The target is a DUF2007 domain-containing protein from Actinomycetota, possibly just one domain of it.

Target sequence: MTTAEWQVLTALPHTIAVLLCGALRAEGLRAELERDALGVVYGLNSGGHATRVLVHPDDARPAFELLAELETPV

Starting antibody Fv, numbered sequentially along its heavy (H:) and light (L:) chains: VH: QVQLVQSGGGLVQPGGSLRVSCAASGFTFSDYAMDWVRQAPGKGFEWVGRSVDTGDEVTTEYAASVRGRFTISRHTSEDLLYLELNTVKTEDTAVYFCARKLRRQKPGEPLRRGFDIWGQGTMVTVSS VL: DIQMTQSPSSVSASVGDRVIITCRASQGIRTYLAWYQQKPGRAPRLLIYDASTLHSGVPSRFSGRGSGTEFTLTINSLQPEDFATYYCQQGRLFLITFGGGTKVEIK

The predicted pose of the binder on its target:
Amino acid sequence: MTTAEWQVLTALPHTIAVLLCGALRAEGLRAELERDALGVVYGLNSGGHATRVLVHPDDARPAFELLAELETPV
Amino acid sequence: QVQLVQSGGGLVQPGGSLRVSCAASGFTFSDYAMDWVRQAPGKGFEWVGRSVDTGDEVTTEYAASVRGRFTISRHTSEDLLYLELNTVKTEDTAVYFCARKLRRQKPGEPLRRGFDIWGQGTMVTVSS
Amino acid sequence: DIQMTQSPSSVSASVGDRVIITCRASQGIRTYLAWYQQKPGRAPRLLIYDASTLHSGVPSRFSGRGSGTEFTLTINSLQPEDFATYYCQQGRLFLITFGGGTKVEIK
């Protein structure tokens, strides 16, 4: 299975997407970053234009749970 | 055999800097998050920070008590982890451990939390 | 911040005794709880992770229970090598905190 078949977990500004990918990989979940091809070509990476965080489909459920934990203050 | 071997440390004056090193062997270093944890003399443990290799970059997170003063760096191709302590204070006096974070071993297994491999510890003494 | 409260802070026990150590979290941490043993001058040794899963090579006299906010480590039939300080550690996400420790001493 290639990353082209992986599930988009979310899209975030690049620096935040890198942190999320690190959190996922720290748990052993298969995660990769994918820059929006249009944003890369035209330099549309500021603000809301985003790096996609991709996860293997079999890891999607625990990945969404981890994302929900990161969005909930403790 | 899986192990973490530490070096560096020693005596430093308040406001000074030093570096602690951690060398990994016997496992695929890039697969694991690596943390720093410290223990003040006669006290319990305090988490210092974490590093994760995401392929393109290395991400780091820090405890509030050290953020902005300490830097974790990771040289994945050499199996090396560093902790740089800058602008040190007397409350930074502790034994510093590098530790390997548990991870699940196979897809479908539950997430694992905790540290299964620890370095031997490196004493850092901040004395005015 | 999730605070971890360990009790007792110390216990005097004899070889063969059952020792029970309690750890309480200020907020729910599901089962993301580990137990460590530390002898003086040494690095900690992982005993139990995920609240109840025994780490490889750890004797079966050690067991862990609990979920949410209340957790226990039990040492059945204490052995001479078990005199040490024990720590719990919560690992819910990126917020890592440790209990204050329980020193198990010979009576």

All structures and outcomes here are computed rather than measured, and real binding may differ.

## Mutant 1: H:101, L:92 and L:93

We begin with H:Lys101Arg + L:Arg92Ile + L:Leu93Tyr. In CDR-H3, H:Lys101 forms a salt bridge with the target's Glu27 and hydrogen-bonds to its Ala26 backbone (target residues carry no prefix). In CDR-L3, L:Arg92 grazes Glu69 and Val74, while L:Leu93 rests on Leu66, Glu69 and Leu70. Does predicted binding go up, go down or stay flat?

Down. No reliable pose emerges, so we cannot say which substitution is responsible. The starting antibody remains our working design.

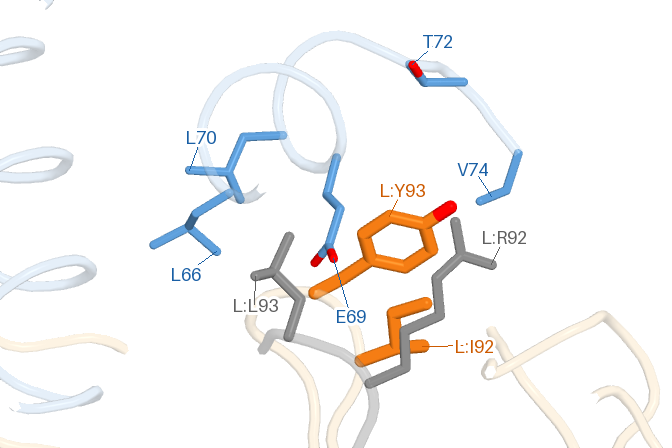
L:Leu93Tyr and L:Arg92Ile near Leu66, Glu69, Leu70 and Val74, with old side chains gray, new ones orange and target residues blue. Throughout, dashed lines are the polar contacts of just the one model drawn; some don't hold up in repeat predictions, and the text doesn't count them.

## Mutant 2: H:53

H:Asp53, in CDR-H2, hydrogen-bonds to Arg25 through its backbone. Does H:Asp53Glu make the antibody a less effective binder in the model?

No, it is about equally effective. The bond survives, plausibly because it does not depend on side-chain length, although L:Arg30 loses its salt bridge to Glu69. We keep the aspartate.

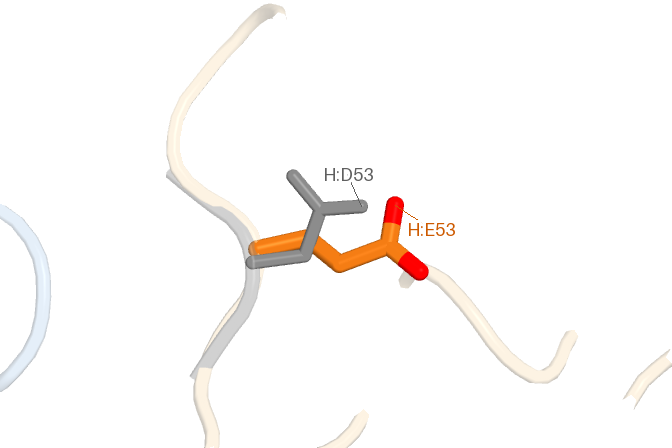
H:Asp53Glu, with no target residue close enough to be drawn.

## Mutant 3: H:102, H:104 and L:93

Consider H:Leu102Phe + H:Arg104Phe + L:Leu93Phe. H:Leu102 only brushes Ala26, and L:Leu93 lies against Leu66, Glu69 and Leu70. H:Arg104 contacts Gly28 and Leu29 and pairs with Asp59. What is the predicted effect on binding?

Negative. The complex cannot be placed with confidence. Phenylalanine cannot replace a salt bridge, but any of the three rings might be the problem.

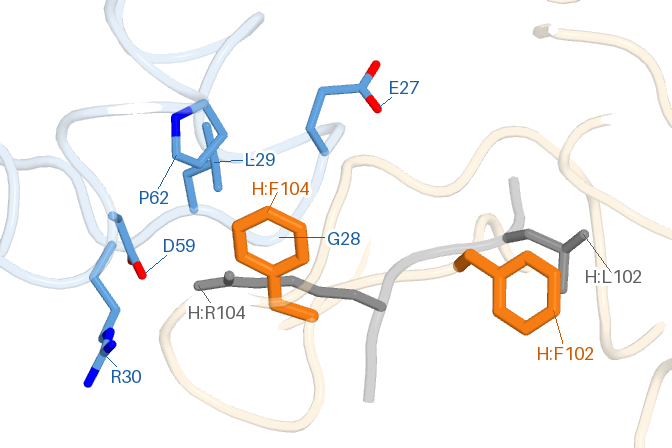
H:Arg104Phe and H:Leu102Phe near Glu27, Gly28, Leu29 and Asp59.

## Mutant 4: L:92

L:Arg92Tyr replaces an arginine that only skims Glu69 and Val74. Up, down or flat for predicted binding?

Flat. The tyrosine settles against Val74, and L:Tyr32 gains a hydrogen bond to Glu69. The positive charge seems dispensable at this stage, but the working design stays as it is.

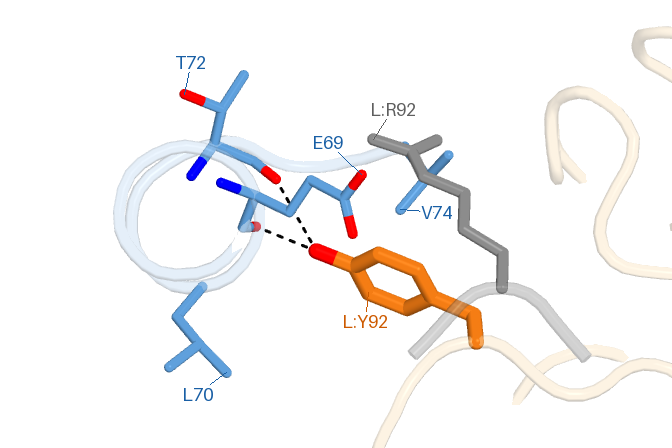
L:Arg92Tyr near Glu69, Leu70, Thr72 and Val74.

## Mutant 5: H:101, L:93 and L:94

H:Lys101 holds Ala26 and Glu27, L:Leu93 sits on the Leu66–Leu70 stretch of helix, and L:Phe94 just reaches Leu70. Is H:Lys101Asn + L:Leu93Ile + L:Phe94Ile expected to bind less effectively?

Yes, far less, and there is no trustworthy pose to inspect. The shorter, neutral asparagine may fail to engage Glu27, but its effect cannot be separated from those of the isoleucines.

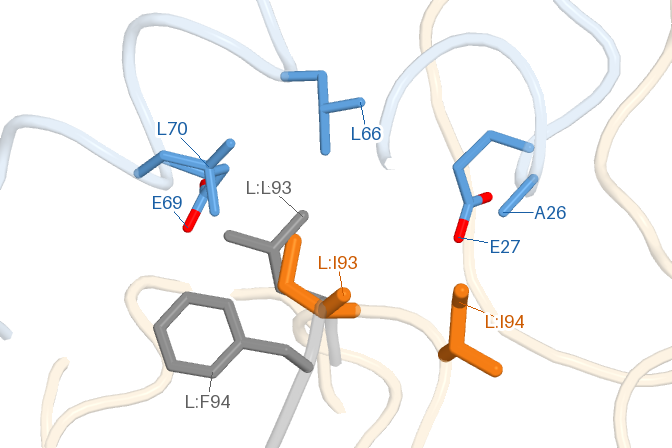
L:Leu93Ile and L:Phe94Ile near Glu27, Leu66, Glu69 and Leu70.

## Mutant 6: L:93

L:Leu93Val shortens the side chain lying on Leu66, Glu69 and Leu70. What is the expected effect on binding?

Positive. The valine itself only grazes Glu69, and L:Arg30 loses its salt bridge there. However, L:Arg92 now leans on Glu69, and H:Arg104 gains a backbone-to-backbone hydrogen bond with Glu27. Perhaps a smaller side chain lets the surrounding loops seat better. This becomes the working design.

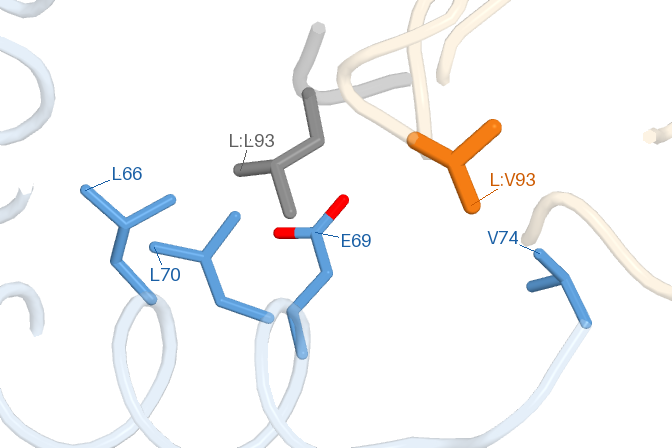
L:Leu93Val near Leu66, Glu69, Leu70 and Val74.

## Mutant 7: H:111

H:Leu111, in CDR-H3, nestles against Glu27 and Leu29. With H:Leu111His, does modelled binding rise, fall or hold?

It falls. The histidine contacts Pro62 instead, H:Arg104 loses its hydrogen bond to Gly28, and H:Pro107 leaves Arg30. Light-chain gains at Glu69 do not make up for this. The more polar ring probably suits the spot beside Leu29 poorly, so leucine stays.

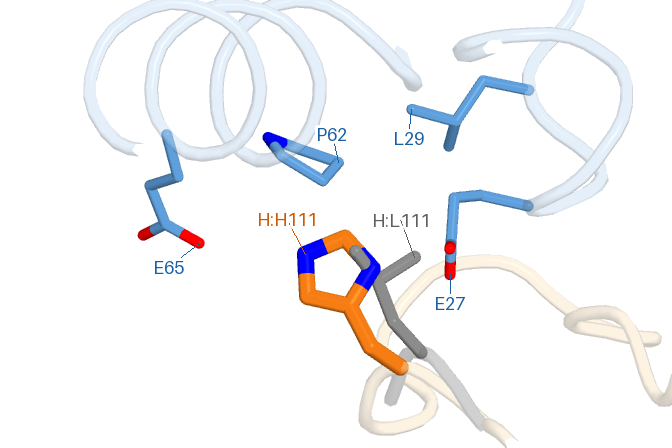
H:Leu111His near Glu27, Leu29, Pro62 and Glu65.

## Mutant 8: H:107

H:Pro107, also in CDR-H3, rests against the target's Arg30. Does H:Pro107Phe weaken predicted binding?

Yes, greatly, and the pose becomes uncertain. Proline restricts the backbone, so replacing it may unsettle this long loop, or the phenyl ring may simply be too large.

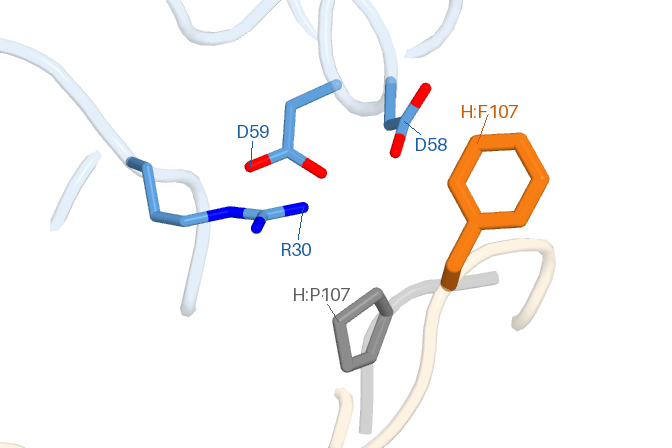
H:Pro107Phe near the target's Arg30, Asp58 and Asp59.

## Mutant 9: H:54 and L:91

Next comes H:Thr54Val + L:Gly91Asn. H:Thr54, in CDR-H2, touches Cys21, while L:Gly91 has no lasting target contact. What verdict describes the predicted effect?

Positive. H:Val54 reaches Val18 and Leu33 as well as Cys21, and H:Arg112 picks up Glu27 and Glu69. L:Asn91 makes no steady contact. Trading a hydroxyl for a methyl should suit this hydrophobic patch, though an indirect contribution from the asparagine remains possible. Both substitutions enter the working design.

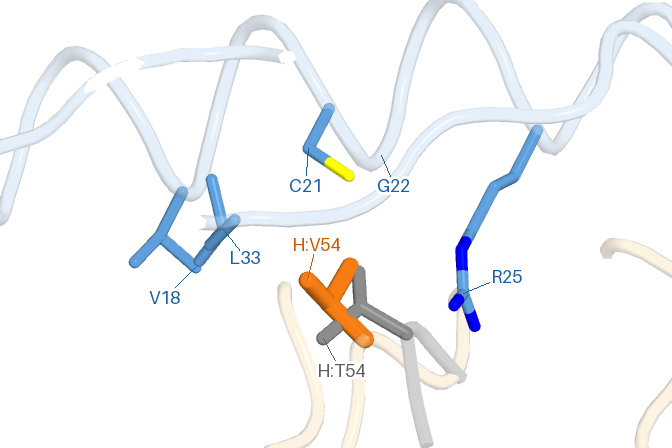
H:Thr54Val near Val18, Cys21, Arg25 and Leu33.

## Mutant 10: H:52 and H:103

H:Val52 lies over Gly22, and H:Arg103 over Gly28. Does H:Val52Arg + H:Arg103Lys send predicted binding up, down or neither?

Down. H:Arg52 adds a contact with Ala23 and H:Lys103 one with Glu27, but H:Ala33 and H:Lys101 both come off Ala26, and H:Asp53 loses its bond to Arg25. A long arginine may prop the antibody away from this helix, although the lysine could share the blame.

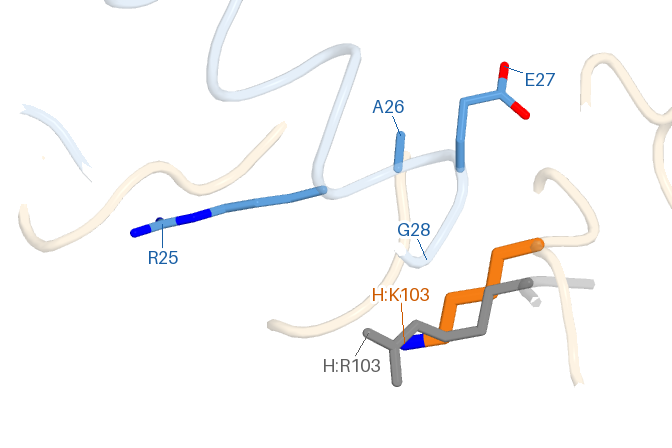
H:Arg103Lys near Arg25, Ala26, Glu27 and Gly28.

## Mutant 11: H:104, L:32 and L:92

H:Arg104 currently bonds to the Glu27 backbone, covers Leu29 and pairs with Asp59. L:Tyr32, in CDR-L1, hydrogen-bonds to Glu69, and L:Arg92 touches Val74. Is H:Arg104Asn + L:Tyr32Asn + L:Arg92Lys predicted to bind less well?

Yes, much less well. H:Asn104 retains only the backbone bond, and both new light-chain residues merely brush Glu69. H:Arg112 also lets go of Glu27 and Glu69. The shorter side chains probably lack the reach to hold these separate patches.

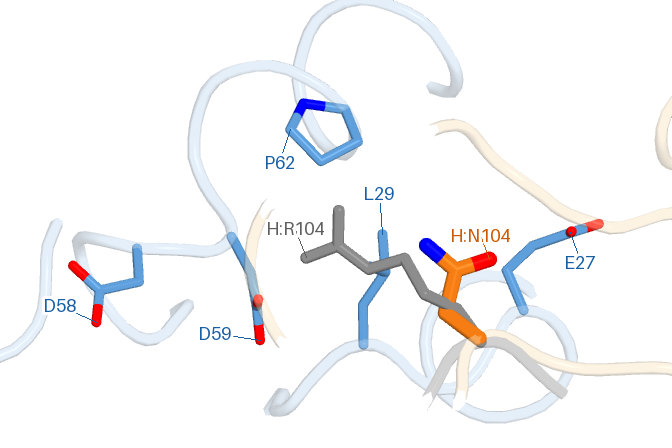
H:Arg104Asn near Glu27, Leu29, Asp59 and Pro62.

## Mutant 12: H:104, H:112 and L:32

Now take H:Arg104Lys + H:Arg112Val + L:Tyr32Gly. H:Arg104 spans Glu27, Leu29 and Asp59. H:Arg112 has a backbone hydrogen bond to Glu27 and a salt bridge to Glu69, which L:Tyr32 also holds. What is the modelled effect on binding?

Strongly negative. H:Lys104 preserves the arginine's contacts, but H:Val112 hardly meets Glu27 and L:Gly32 has no stable contact. That points toward the latter two substitutions, even though L:Arg92 steps in to pair with Glu69.

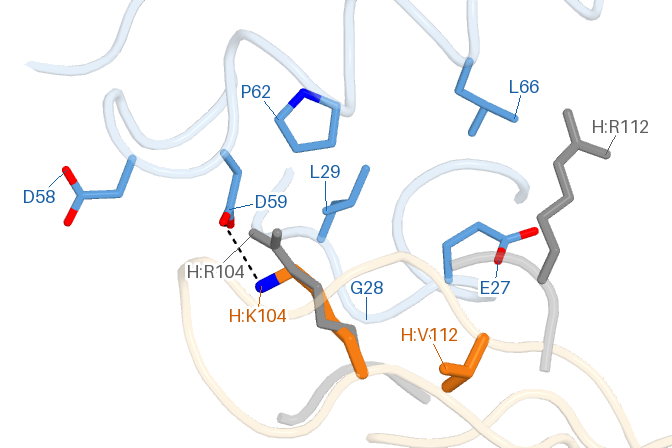
H:Arg104Lys and H:Arg112Val near Glu27, Leu29, Asp59 and Leu66.

## Mutant 13: H:101 and L:92

H:Lys101 lies on Ala26 and pairs with Glu27, while L:Arg92 rests on Val74. Up, down or flat: where does H:Lys101Ile + L:Arg92Val take predicted binding?

Far down. H:Ile101 scarcely reaches Ala26, L:Val92 loses hold of the target, and both H:Arg104's backbone bond and H:Leu111's contact with Glu27 disappear. Isoleucine offers that carboxylate neither a charge nor a hydrogen bond, which may explain part of the loss.

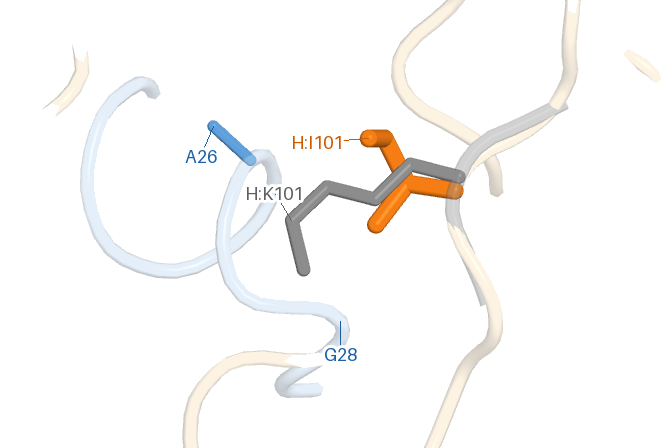
H:Lys101Ile near Ala26 and Gly28, with the old binder laid onto the new pose.

## Mutant 14: H:59, H:101 and L:91

Consider H:Thr59Asp + H:Lys101Tyr + L:Asn91Gly, which includes a return to the original glycine. H:Thr59, in CDR-H2, touches Val18 and Leu19, H:Lys101 engages Ala26 and Glu27, and L:Asn91 has no steady partner. Does this make the antibody less effective in the prediction?

No, more effective. H:Tyr101 lies across Ala26 and Glu27 and hydrogen-bonds to the latter. H:Asp59 keeps the threonine's contacts, and L:Gly91 grazes Glu69. H:Arg104 regains its bond to Gly28, while H:Arg112 releases both glutamates. Tyrosine plausibly supplies a broad surface together with a partner for Glu27, but no mutant isolates it. All three substitutions carry forward.

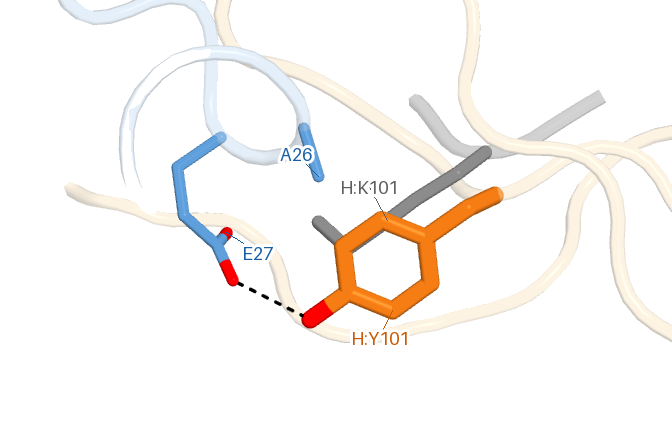
H:Lys101Tyr beside Ala26 and Glu27.

## Mutant 15: H:57 and L:95

H:Glu57, in CDR-H2, hydrogen-bonds to His14, and L:Leu95, in CDR-L3, sits against Val74. How would you sum up the predicted effect of H:Glu57Gly + L:Leu95Arg?

Very negative. Neither new residue holds the target, and H:Val54 and H:Asp59 slip off Val18 and Leu19, respectively. Glycine has no side chain to offer His14, and arginine is probably a poor match for hydrophobic Val74. Either could account for the drop.

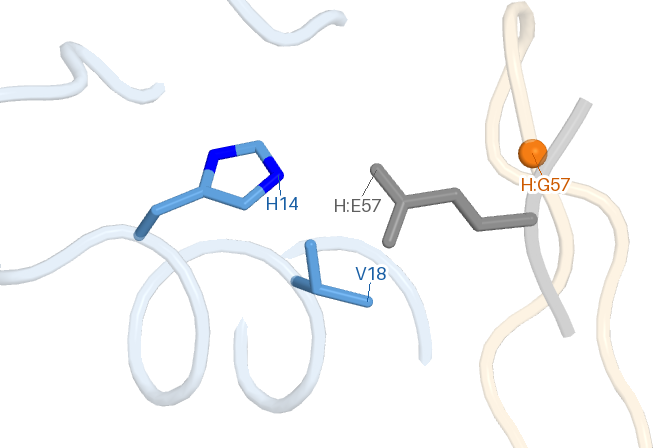
H:Glu57Gly near His14 and Val18.

## Mutant 16: H:52, L:30 and L:32

H:Val52 covers Gly22, L:Arg30 in CDR-L1 now pairs with Glu65, and L:Tyr32 lightly touches Glu69. With H:Val52Ala + L:Arg30Glu + L:Tyr32Phe, is expected binding up, down or flat?

Down, by a wide margin. H:Ala52 only just reaches Gly22, both new light-chain residues lose contact, and L:Val93 comes away from Leu66, Glu69 and Leu70. Repulsion between L:Glu30 and this acidic helix is a likely contributor, though untested alone.

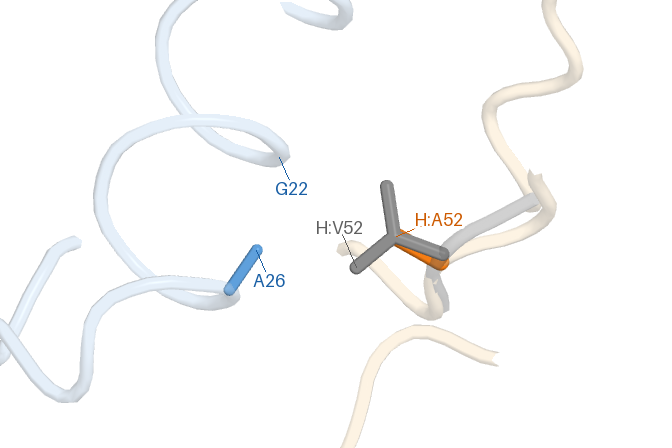
H:Val52Ala near Gly22 and Ala26.

## What this target wants from a binder

The best design is mutant 14, which differs from the start by H:Thr54Val + H:Thr59Asp + H:Lys101Tyr + L:Leu93Val. It is predicted to bind far better than the starting antibody, with a confidently modelled interface.

Its sequence: VH: QVQLVQSGGGLVQPGGSLRVSCAASGFTFSDYAMDWVRQAPGKGFEWVGRSVDVGDEVDTEYAASVRGRFTISRHTSEDLLYLELNTVKTEDTAVYFCARYLRRQKPGEPLRRGFDIWGQGTMVTVSS VL: DIQMTQSPSSVSASVGDRVIITCRASQGIRTYLAWYQQKPGRAPRLLIYDASTLHSGVPSRFSGRGSGTEFTLTINSLQPEDFATYYCQQGRVFLITFGGGTKVEIK

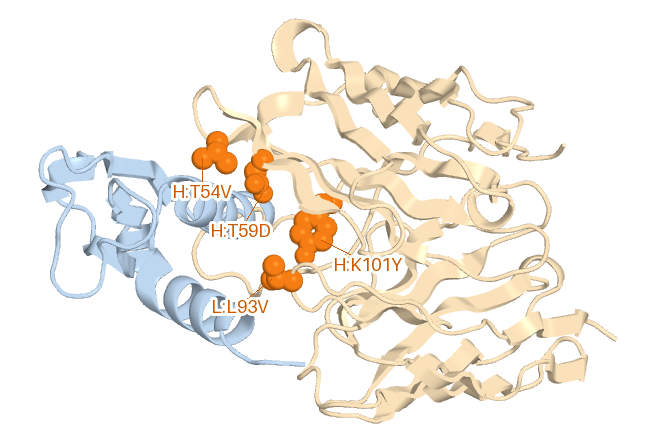
The whole final complex, with the target pale blue, the binder pale orange and side chains that differ from the start as orange spheres.

Along the target's helix around Gly22, the predictions favor compact hydrophobic side chains: valine at H:52 over Gly22, and valine at H:54 against Val18, Cys21 and Leu33. Nearby, H:Glu57 provides a hydrogen-bond partner for His14.

Around Glu27 and the following loop, they favor side chains that combine reach with polar bonding. H:Tyr101 and H:Arg113 engage Glu27, while H:104 appears to need a long, positive side chain to cover Leu29 and pair with Asp59. H:Pro107 and H:Leu111 are best retained, since replacing either alone lowers predicted binding.

At the Glu65–Leu70 helix, they favor a small hydrophobic residue at L:93, flanked by positive charges: L:Arg30 for Glu65, and L:Arg92 and H:Arg113 for Glu69. L:Phe94 adds hydrophobic contact with Leu19, Ala23 and Leu70, as L:Leu95 does with Val74.

The features to avoid come from combined substitutions and are therefore less certain. The predictions discourage aromatic bulk at L:93, arginine at H:52 or L:95, negative charge at L:30, much smaller residues at L:32, and shortening the side chains that reach His14, Glu27 and Asp59.